Interviewer: The target is a bacterial molybdopterin synthase sulfur carrier subunit, possibly just one domain of it, and the binder is an antibody Fv, with heavy chain HC and light chain LC, each numbered sequentially from its first residue.

Target sequence: MKIELLLFASLKEKVGKSQVVVETNEHCTVQSLLDALFIQHPATNPFAKSIVVSVNREFADRGQVIQANDEVAIFPPVSGG

Starting binder sequence: VH: EVKLLESGPGLVAPSESLSITCTISGFSLTRDGVSWIRQPPGKGLEWLGVIKGSGSTDFNSLFKSRLSITRDNSKSQVFLEMDSLQTDDTAMYYCAKELLPGVMDYWGQGTSVTVSS VL: EIVMTQSPKFMSTSIGDRVNITCKATQNVEVYVTWYQQKPGQSPQALIFLTTIRFTGVPARFTGSGSGTDFTLTINNVKSEDLADYFCLQYHRSERTFGSGTKLEIK

The predicted pose of the binder on its target:
């Protein structure tokens, strides 16, 4: 299953793209999608602990199951002072 | 181009009901939520409620017993209904598009509602 | 219900100054805070969402910080067009709550 992730703000700047494709298993959670993202797009690793995820324009918990046609966006963590 | 426009009665008698229509263009009601916010004269903003792209609703608990939010997707309209108005319900009423929950990226110009005998 | 207490209620400042506006939540709202600007006679406009992320077109002199219960909007190098009311909004759960507001005036 291929999921298209929309990237925002410093994530978009770090990766150099507004979106990336992540390959994952058919029964994918937000957490397993993020794990696959960090492997397939290592530039995203510095954001790993505090990424915020939306699924179909709603904020999503890490355990939420993702469907093939879901719109998934990820947002960077709060910047440290 | 995203636009929202509120249309309401202007003046409402105490204990009567309020009905406001938000007419939208440039986005899909089945994808993006629409929130209602009010602002009493010279005061701050109060979030009233939202109808989400799914059609489900959430309300500010202070107003929940008096509020109804519905929509007509074919007319590109969202409706706010509020019962049992009192003079402290006098306010500017706004509808706003939600990019994400709590992230209102486009607002209507507002419609003024005065509750007076 | 989560209450957002905003301070100061009123601030008068000079062009070029740095201004800090704070919001304090009665419960942990993680990073789910948006800041809005309302210029006189206008509808509110979003400045920053998820505590730190600026909307397109918002000048870099506007920055957001904080997490949990304490949040700050900072305006660096204040300009005359920054005369407005400022509101935070929390949206940690289904219910959204605005802060009490801060009126910023320019001397």
């Amino acid at each position: 299953m291929k999921i298209e992730l929309l990237l925002f703000a410093s994530l978009k700047e770090k990766v150099g793209k507004s979106q990336v494709v992540v390959e994952t298993n058919e029964h994918c959670t937000v957490q397993s999608l993020l794990d696959a993202l960090f492997i397939q797009h290592p530039a995203t690793n510095p954001f790993a602990k505090s990424i915020v995820v939306s699924v179909n324009r709603e904020f999503a918990d890490r355990g939420q199951v993702i469907q093939a046609n879901d719109e998934v966006a990820i947002f960077p963590p709060v910047s440290g002072g | 181009e995203v636009k929202l426009l509120e249309s309401g009665p202007g003046l409402v008698a105490p204990s009567e009901s309020l009905s406001i229509t938000c007419t939208i263009s440039g986005f899909s009601l089945t994808r993006d939520g629409v929130s209602w916010i009010r602002q009493p004269p010279g005061k701050g903003l109060e979030w009233l409620g939202v109808i989400k792209g799914s059609g489900s609703t959430d309300f500010n608990s202070l107003f929940k017993s008096r509020l109804s939010i519905t929509r007509d997707n074919s007319k590109s309209q969202v409706f706010l209904e509020m019962d049992s108005l009192q003079t402290d319900d006098t306010a500017m009423y706004y509808c706003a598009k939600e990019l994400l929950p709590g992230v209102m990226d486009y607002w209507g110009q507002g419609t003024s509602v005065t509750v007076s005998s | 219900e989560i209450v957002m207490t905003q301070s100061p209620k009123f601030m008068s400042t000079s062009i070029g100054d740095r201004v800090n506006i704070t919001c304090k939540a009665t419960q942990n709202v993680e990073v789910y805070v948006t800041w809005y600007q309302q210029k006189p006679g206008q509808s509110p406009q979003a400045l920053i969402f998820l505590t730190t992320i600026r909307f397109t077109g918002v000048p870099a002199r506007f920055t957001g910080s904080g997490s949990g219960t304490d949040f700050t909007l900072t305006i660096n190098n204040v300009k005359s067009e920054d005369l407005a009311d400022y509101f935070c909004l929390q949206y940690h759960r289904s219910e959204r709550t605005f802060g009490s507001g801060t009126k910023l005036e320019i001397k």

Designer: No laboratory affinity measurement supports any verdict here; the structures and the outcomes alike are computed.

Interviewer: The first mutant is HC Asp32→Arg, in CDR-H1. What does the aspartate do beforehand?

Designer: It forms a salt bridge with the target's Arg57. The mutation is computed to be unfavorable, so the starting design remains the current lead. The model gives no reliable placement for the new arginine. A likely reason is charge: a positive side chain replaces a negative one opposite a positive target residue, so attraction gives way to repulsion.

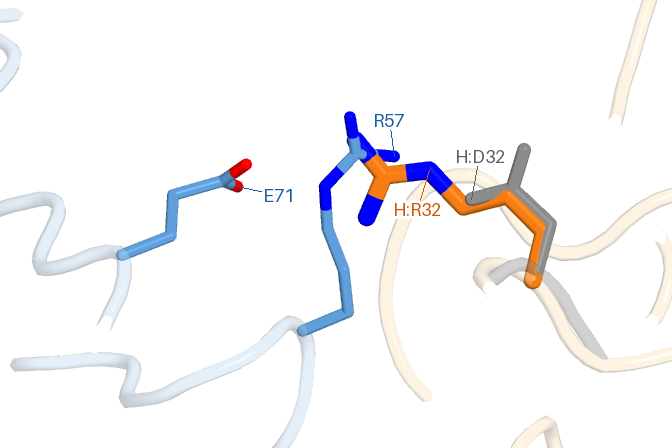
HC Asp32→Arg near target residues Arg57 and Glu71, with the old side chain in gray, the new one in orange and the target in blue. In every panel, a dashed line is a polar contact in that particular model; the description keeps to bonds found in a majority of the models.

Interviewer: Next is LC Tyr32→Leu, in CDR-L1, where the tyrosine rests against the target's Phe59. How does leucine do?

Designer: This one is expected to hurt, and the current lead stays unchanged. Leucine's position is not predicted with confidence, so its contacts can't be read. It is still greasy, but it has no aromatic ring to set against the phenylalanine, which may be what is missed.

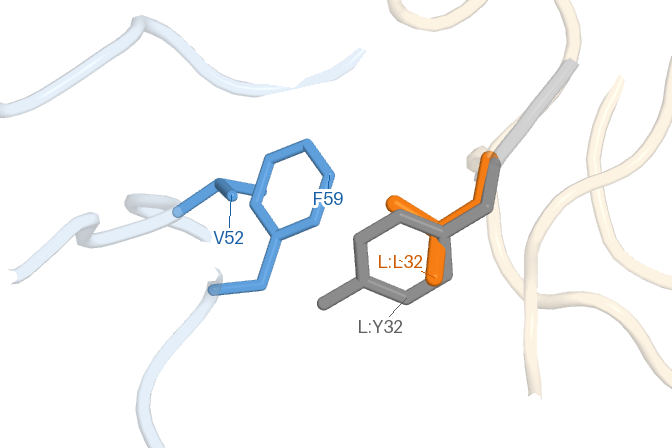
LC Tyr32→Leu near target residues Val52 and Phe59.

Interviewer: Then a triple mutant: HC Leu99→Met/HC Pro101→Trp/LC Tyr91→Pro. What do those three residues touch?

Designer: HC Leu99, in CDR-H3, only grazes the target's Arg57. HC Pro101, in the same loop, sits against Glu58 and Phe59, and LC Tyr91, in CDR-L3, also contacts Phe59. The predicted effect of the combination is negative, and it is not carried forward. None of the new side chains is placed reliably. Losing the tyrosine's ring beside Phe59 could contribute, as could the much bulkier tryptophan at 101, but the mutations came together and the blame can't be divided.

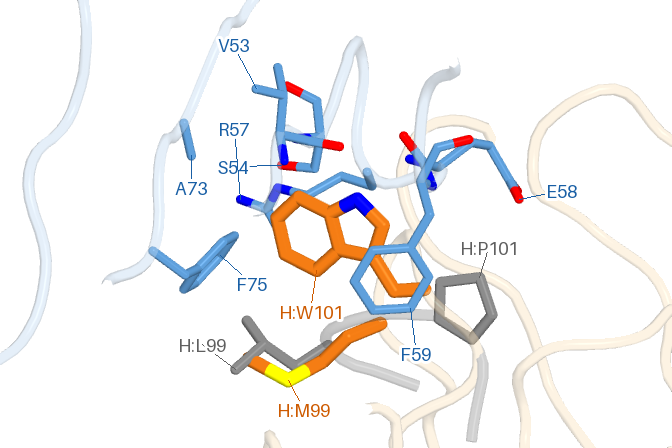
HC Pro101→Trp and HC Leu99→Met near target residues Arg57, Glu58, Phe59 and Phe75.

Interviewer: The following mutant is LC Phe55→Leu, in CDR-L2. Does that phenylalanine contact the target?

Designer: Not in any lasting way. Even so, the modelled interaction gets stronger, and this mutant becomes the current lead. Leucine makes no lasting contact either. The one recorded gain is nearby, where LC Thr52 now touches the target's Pro77. That is thin evidence for a cause, and the contacts don't really explain the improvement.

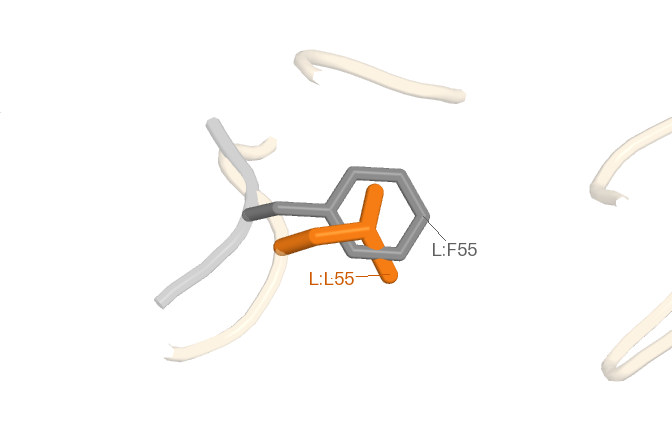
LC Phe55→Leu, with no target residue close enough to be drawn.

Interviewer: Now HC Asp32→Arg returns in company: HC Asp32→Arg/HC Pro101→Ala/LC Leu50→Ile. What is at stake at each position?

Designer: The aspartate has its salt bridge with Arg57, and the proline has its contacts with Glu58 and Phe59. LC Leu50, in CDR-L2, reaches into a greasy patch of the target made by Val52, Phe59 and Phe75. Together the three are expected to make a much weaker binder, so the current lead holds. No new side chain has a trustworthy position. The charge reversal at HC 32 already looked unfavorable alone, and it probably contributes here; the shares of the other two are unknown.

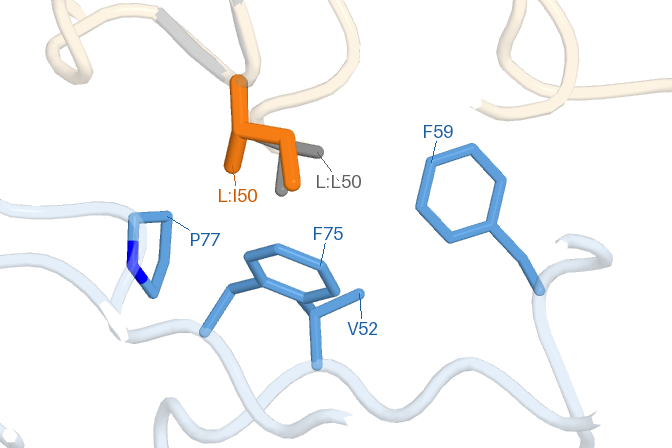
LC Leu50→Ile near target residues Val52, Phe59, Phe75 and Pro77.

Interviewer: Another triple: HC Asp32→Asn/HC Leu99→Trp/LC Glu95→Phe. What do the old residues offer?

Designer: Again there is the Asp32 salt bridge with Arg57, while HC Leu99 makes only a slight contact with that arginine. LC Glu95, in CDR-L3, has no lasting contact with the target. The set is computed to be favorable and becomes the current lead. Asn32 keeps a hydrogen bond to Arg57, and Trp99 now lies against the target's Phe8 and Phe75. LC Phe95 still touches nothing lasting. The large aromatic surface of the tryptophan is a plausible source of the gain, though this mutant alone can't prove it.

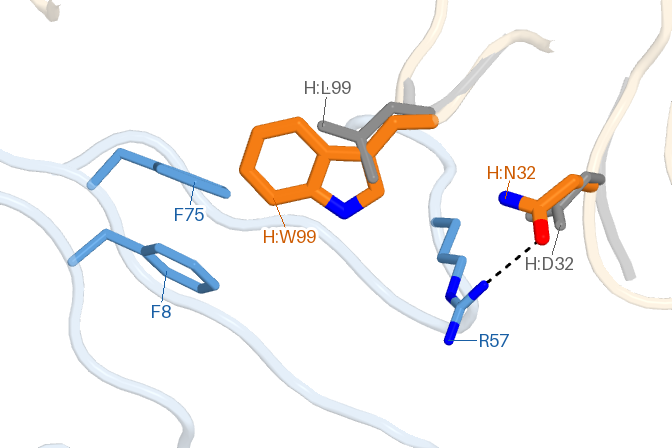
HC Leu99→Trp and HC Asp32→Asn near target residues Phe8, Arg57 and Phe75.

Interviewer: The next mutation, HC Asn32→Asp, puts the original residue back while keeping the other changes. What happens to the hydrogen bond with Arg57?

Designer: It is replaced by a salt bridge, and the mutant is expected to be a stronger binder, so it takes over as the current lead. Asparagine is neutral, whereas aspartate carries a full negative charge to pair with the arginine, which is the likely advantage. The neighbourhood shifts as well: HC Lys52, in CDR-H2, now contacts Glu58 and forms a salt bridge with it, and HC Trp99 adds Arg57 to its contacts.

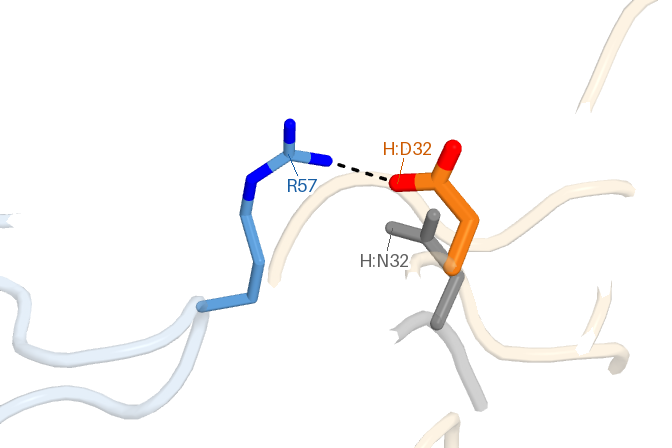
HC Asn32→Asp near target residue Arg57.

Interviewer: With that tryptophan touching Phe8, Arg57 and Phe75, the next mutant is HC Trp99→Glu. Could a negative charge beside Arg57 do the job instead?

Designer: The prediction says no: the modelled interaction gets much weaker, and the current lead keeps its tryptophan. Glutamate makes only a marginal contact with Arg57 and none with the two phenylalanines. A small charged group probably can't stand in for a broad aromatic one beside greasy residues.

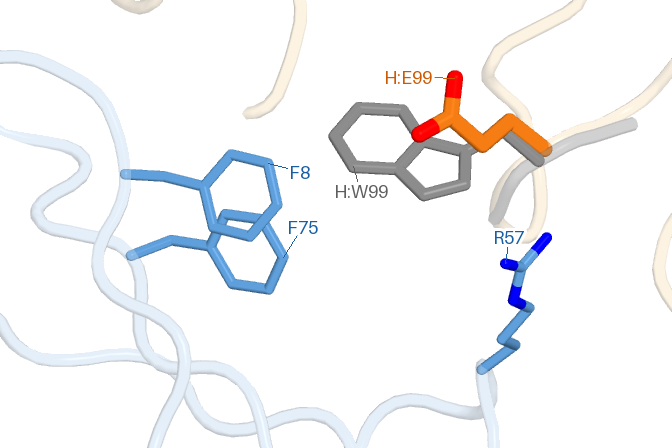
HC Trp99→Glu near target residues Phe8, Arg57 and Phe75.

Interviewer: Then come three conservative-looking changes at once: HC Lys52→Arg/LC Tyr32→Phe/LC Leu50→Phe. What are the old contacts?

Designer: Lys52 leans on Glu58 and pairs with its charge, Tyr32 meets Phe59, and Leu50 meets Val52, Phe59 and Phe75. The predicted effect is strongly negative, and the current lead survives. Yet most contacts remain. Arg52 keeps the salt bridge but loses the closer side-chain contact, while both new phenylalanines touch the same target residues as before. The contact list doesn't account for so large a drop, and the trio can't show which mutation matters most.

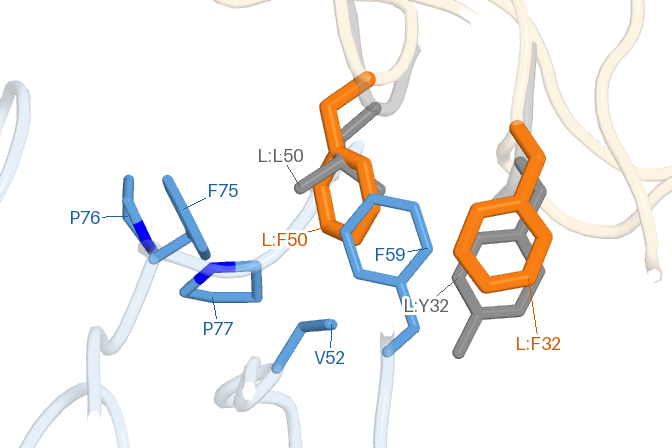
LC Leu50→Phe and LC Tyr32→Phe near target residues Val52, Phe59, Phe75, Pro76 and Pro77.

Interviewer: Next, CDR-H3 is changed at three neighbouring positions: HC Trp99→Pro/HC Leu100→Ile/HC Pro101→Tyr. What does that stretch hold on to?

Designer: Trp99 covers Phe8, Arg57 and Phe75; Leu100 touches Arg57, Phe59 and Phe75; Pro101 touches Glu58 and Phe59. Replacing all three is computed to be very unfavorable, so the current lead stands. The new side chains can't be placed with confidence. Losing the tryptophan's aromatic surface is probably part of it, but the individual contributions stay hidden.

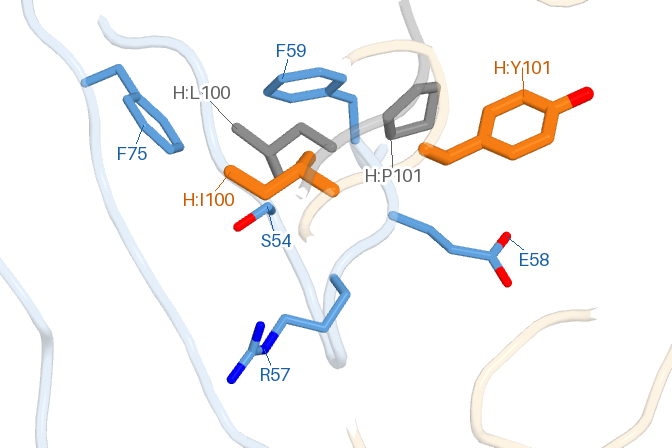
HC Leu100→Ile and HC Pro101→Tyr near target residues Ser54, Arg57, Glu58, Phe59 and Phe75.

Interviewer: Back to a single change, HC Trp99→Gln. Glutamine is polar but uncharged; does that rescue the position, given the tryptophan's contacts with Phe8, Arg57 and Phe75?

Designer: It is expected to hurt badly, and it is set aside. Glutamine keeps only a faint touch on Arg57, and HC Lys52 loses both its contact and its salt bridge with Glu58. Since the neutral residue fares poorly too, charge alone is unlikely to be the problem with glutamate. The shared loss is the big aromatic side chain.

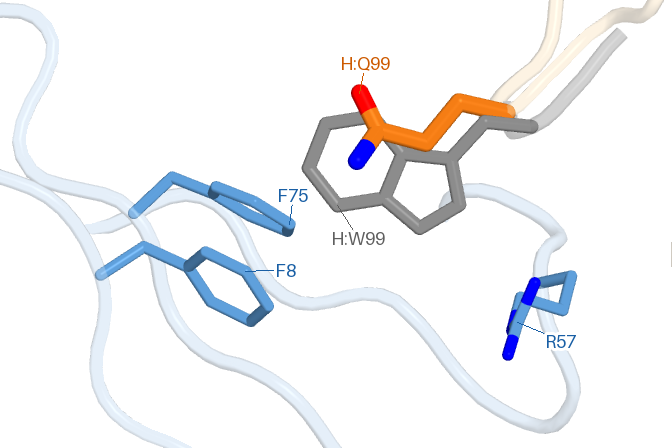
HC Trp99→Gln near target residues Phe8, Arg57 and Phe75.

Interviewer: On the light chain, LC Leu50→Arg puts a long positive side chain where leucine meets Val52, Phe59 and Phe75. How does it fare?

Designer: It is computed to be a far weaker binder, and leucine stays in the current lead. The arginine has no dependable modelled position. The simplest inference is that a charged group is a poor match for a patch made of greasy residues.

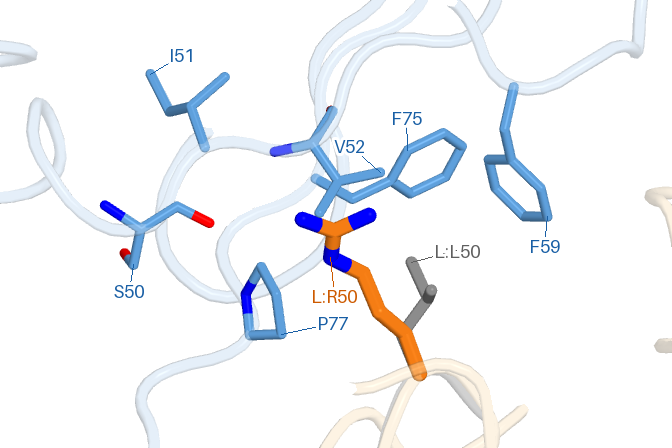
LC Leu50→Arg near target residues Val52, Phe59 and Phe75.

Interviewer: LC Tyr32→Glu comes next, at the tyrosine that rests on Phe59. What does glutamate do there?

Designer: The predicted effect is negative, and large, so the current lead is unchanged. Glutamate has only a glancing contact with Phe59. It brings a charge and no ring to an aromatic neighbour, which probably costs more than it offers.

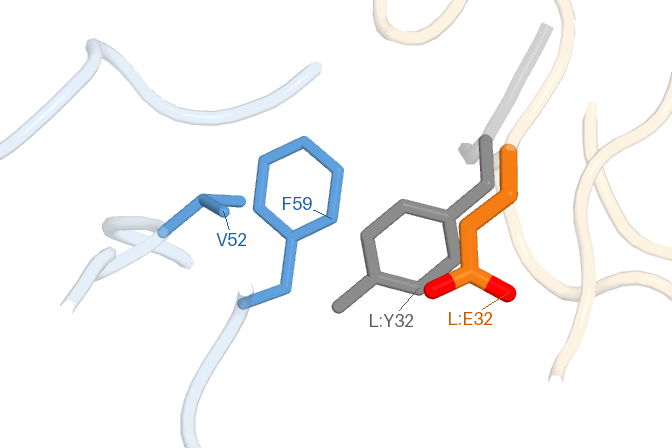
LC Tyr32→Glu near target residues Val52 and Phe59.

Interviewer: A subtler one: LC Ile53→Val, in CDR-L2. The isoleucine touches Ala9, Phe75 and Pro76. Is one carbon fewer noticeable?

Designer: By the prediction, yes. The mutation is unfavorable, though not drastically, and isoleucine is retained. Valine only lightly meets Ala9, Pro76 and Pro77, and the contact with Phe75 is gone. LC Thr52 picks up Ser79, which evidently doesn't make up for it. The shorter side chain probably fills the space less well.

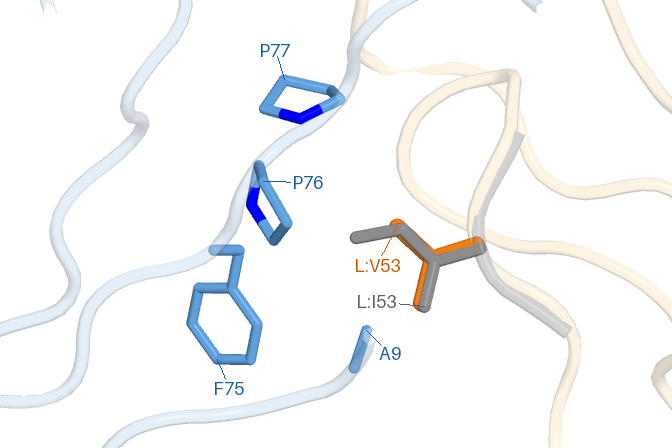
LC Ile53→Val near target residues Ala9, Phe75, Pro76 and Pro77.

Interviewer: Then HC Trp99→Tyr/LC Thr52→Ser/LC Ile53→Gln. The tryptophan and isoleucine contacts are familiar by now; what about Thr52?

Designer: In the current lead it lightly touches Pro76, Pro77 and Val78. The combination is expected to be a much weaker binder and goes no further. Tyr99 keeps Phe8 but loses Arg57 and Phe75, Ser52 has slight contacts with Val78 and Ser79, and Gln53 keeps only Pro76. Tyrosine is aromatic but smaller than tryptophan, and glutamine is polar where isoleucine was greasy. Either could matter, and the mutant doesn't separate them.

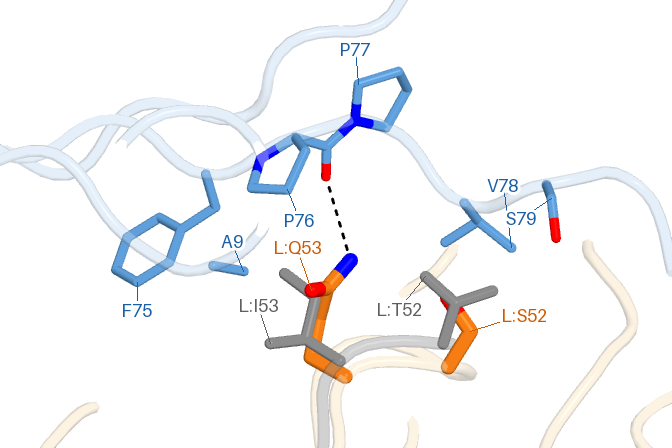
LC Ile53→Gln and LC Thr52→Ser near target residues Ala9, Phe75, Pro76, Pro77, Val78 and Ser79.

Interviewer: The next mutant is HC Leu100→Phe/LC Phe49→Gln/LC Leu50→Asp. Where do the old residues sit?

Designer: Around Phe75: all three touch it. Leu100 also reaches Arg57 and Phe59, and LC Leu50 also reaches Val52 and Phe59, while LC Phe49 is a framework residue. The modelled interaction weakens greatly, and the current lead remains. No replacement has a confident position. Two greasy side chains become polar or charged beside a greasy patch, a reasonable suspect, but the effects can't be split.

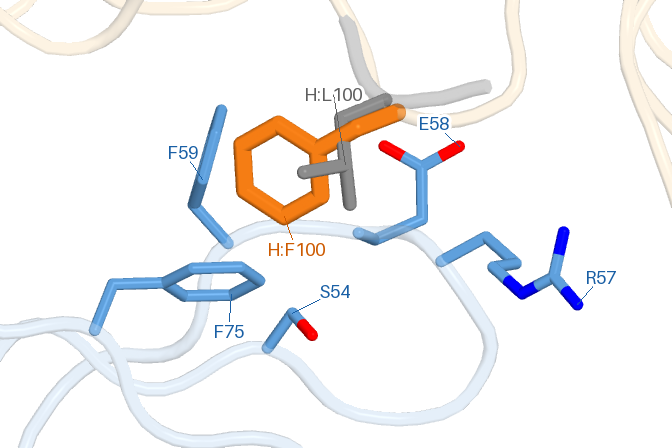
HC Leu100→Phe near target residues Ser54, Arg57, Glu58, Phe59 and Phe75.

Interviewer: Finally, LC Leu50→Phe is tried alone, again at the residue touching Val52, Phe59 and Phe75. What does the isolated change show?

Designer: It is computed to be highly unfavorable by itself, so the current lead keeps leucine. Phenylalanine touches the same three target residues, so the contacts don't explain the loss. Its larger, flatter shape may fit poorly, but that is a guess. The result does suggest that this mutation could account for much of the damage in the earlier triple that included it.

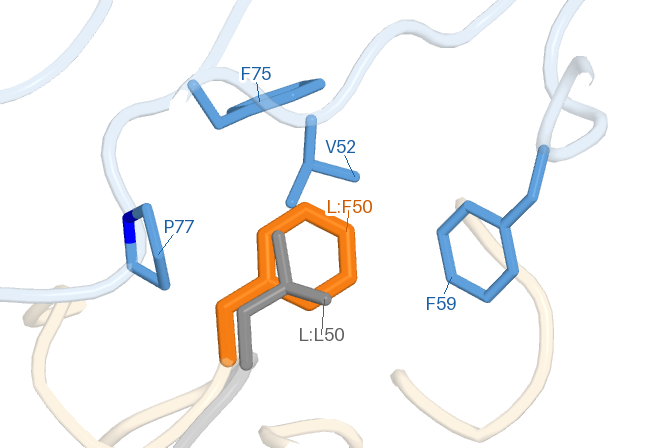
LC Leu50→Phe near target residues Val52, Phe59, Phe75 and Pro77.

Interviewer: Which design ends up best?

Designer: The one that regained HC Asp32. It differs from the start by HC Leu99→Trp, LC Phe55→Leu and LC Glu95→Phe, and it is predicted to be a far stronger binder than the starting design.

Final binder sequence: VH: EVKLLESGPGLVAPSESLSITCTISGFSLTRDGVSWIRQPPGKGLEWLGVIKGSGSTDFNSLFKSRLSITRDNSKSQVFLEMDSLQTDDTAMYYCAKEWLPGVMDYWGQGTSVTVSS VL: EIVMTQSPKFMSTSIGDRVNITCKATQNVEVYVTWYQQKPGQSPQALIFLTTIRLTGVPARFTGSGSGTDFTLTINNVKSEDLADYFCLQYHRSFRTFGSGTKLEIK

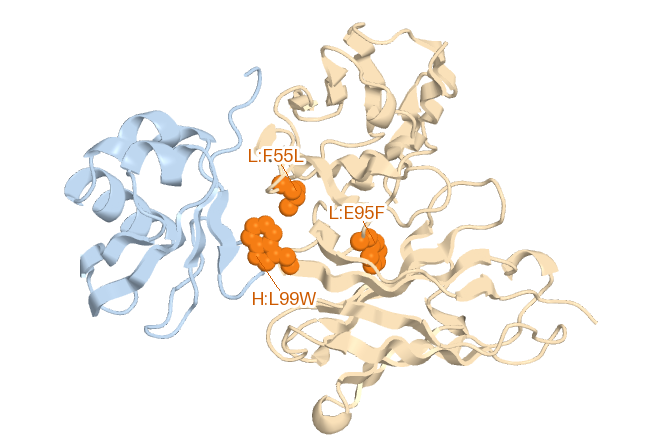
The whole final complex, with the target in pale blue, the binder in pale orange and the side chains that differ from the start as orange spheres.

Interviewer: So what does this target want from a binder?

Designer: The predictions favor a greasy, partly aromatic surface with well-placed charges at its edge. The target offers Phe8, Phe59 and Phe75 along with Val52, and charged Arg57 and Glu58 nearby.

At HC 32 they favor a negative charge for Arg57: aspartate beats asparagine, and arginine does poorly. At HC 99 they favor tryptophan. Glutamate and glutamine each fail alone, while proline and tyrosine fail only in combinations, so those two are less certain.

At LC 50, leucine is preferred. Arginine and even phenylalanine are strongly unfavorable alone, so greasiness isn't enough; isoleucine and aspartate were tested only in company. At LC 32, keep tyrosine over leucine or glutamate, with phenylalanine unresolved. At LC 53, isoleucine is favored over the shorter valine, and glutamine is doubtful.

Other positions call for more caution. HC Leu100, HC Pro101, LC Phe49 and LC Tyr91 all touch the greasy patch, but they were changed only alongside others. HC Lys52 pairs with Glu58, and its swap to arginine was never isolated. HC Arg31 touches Arg57 and pairs with Glu71, but was never varied. LC Leu55 is favored without a contact to explain it, and the contribution of LC Phe95 is unknown.

What to avoid, then, is a positive charge facing Arg57, polar or charged groups in place of the greasy side chains at HC 99 and LC 50, and the assumption that keeping the same contacts keeps the predicted affinity.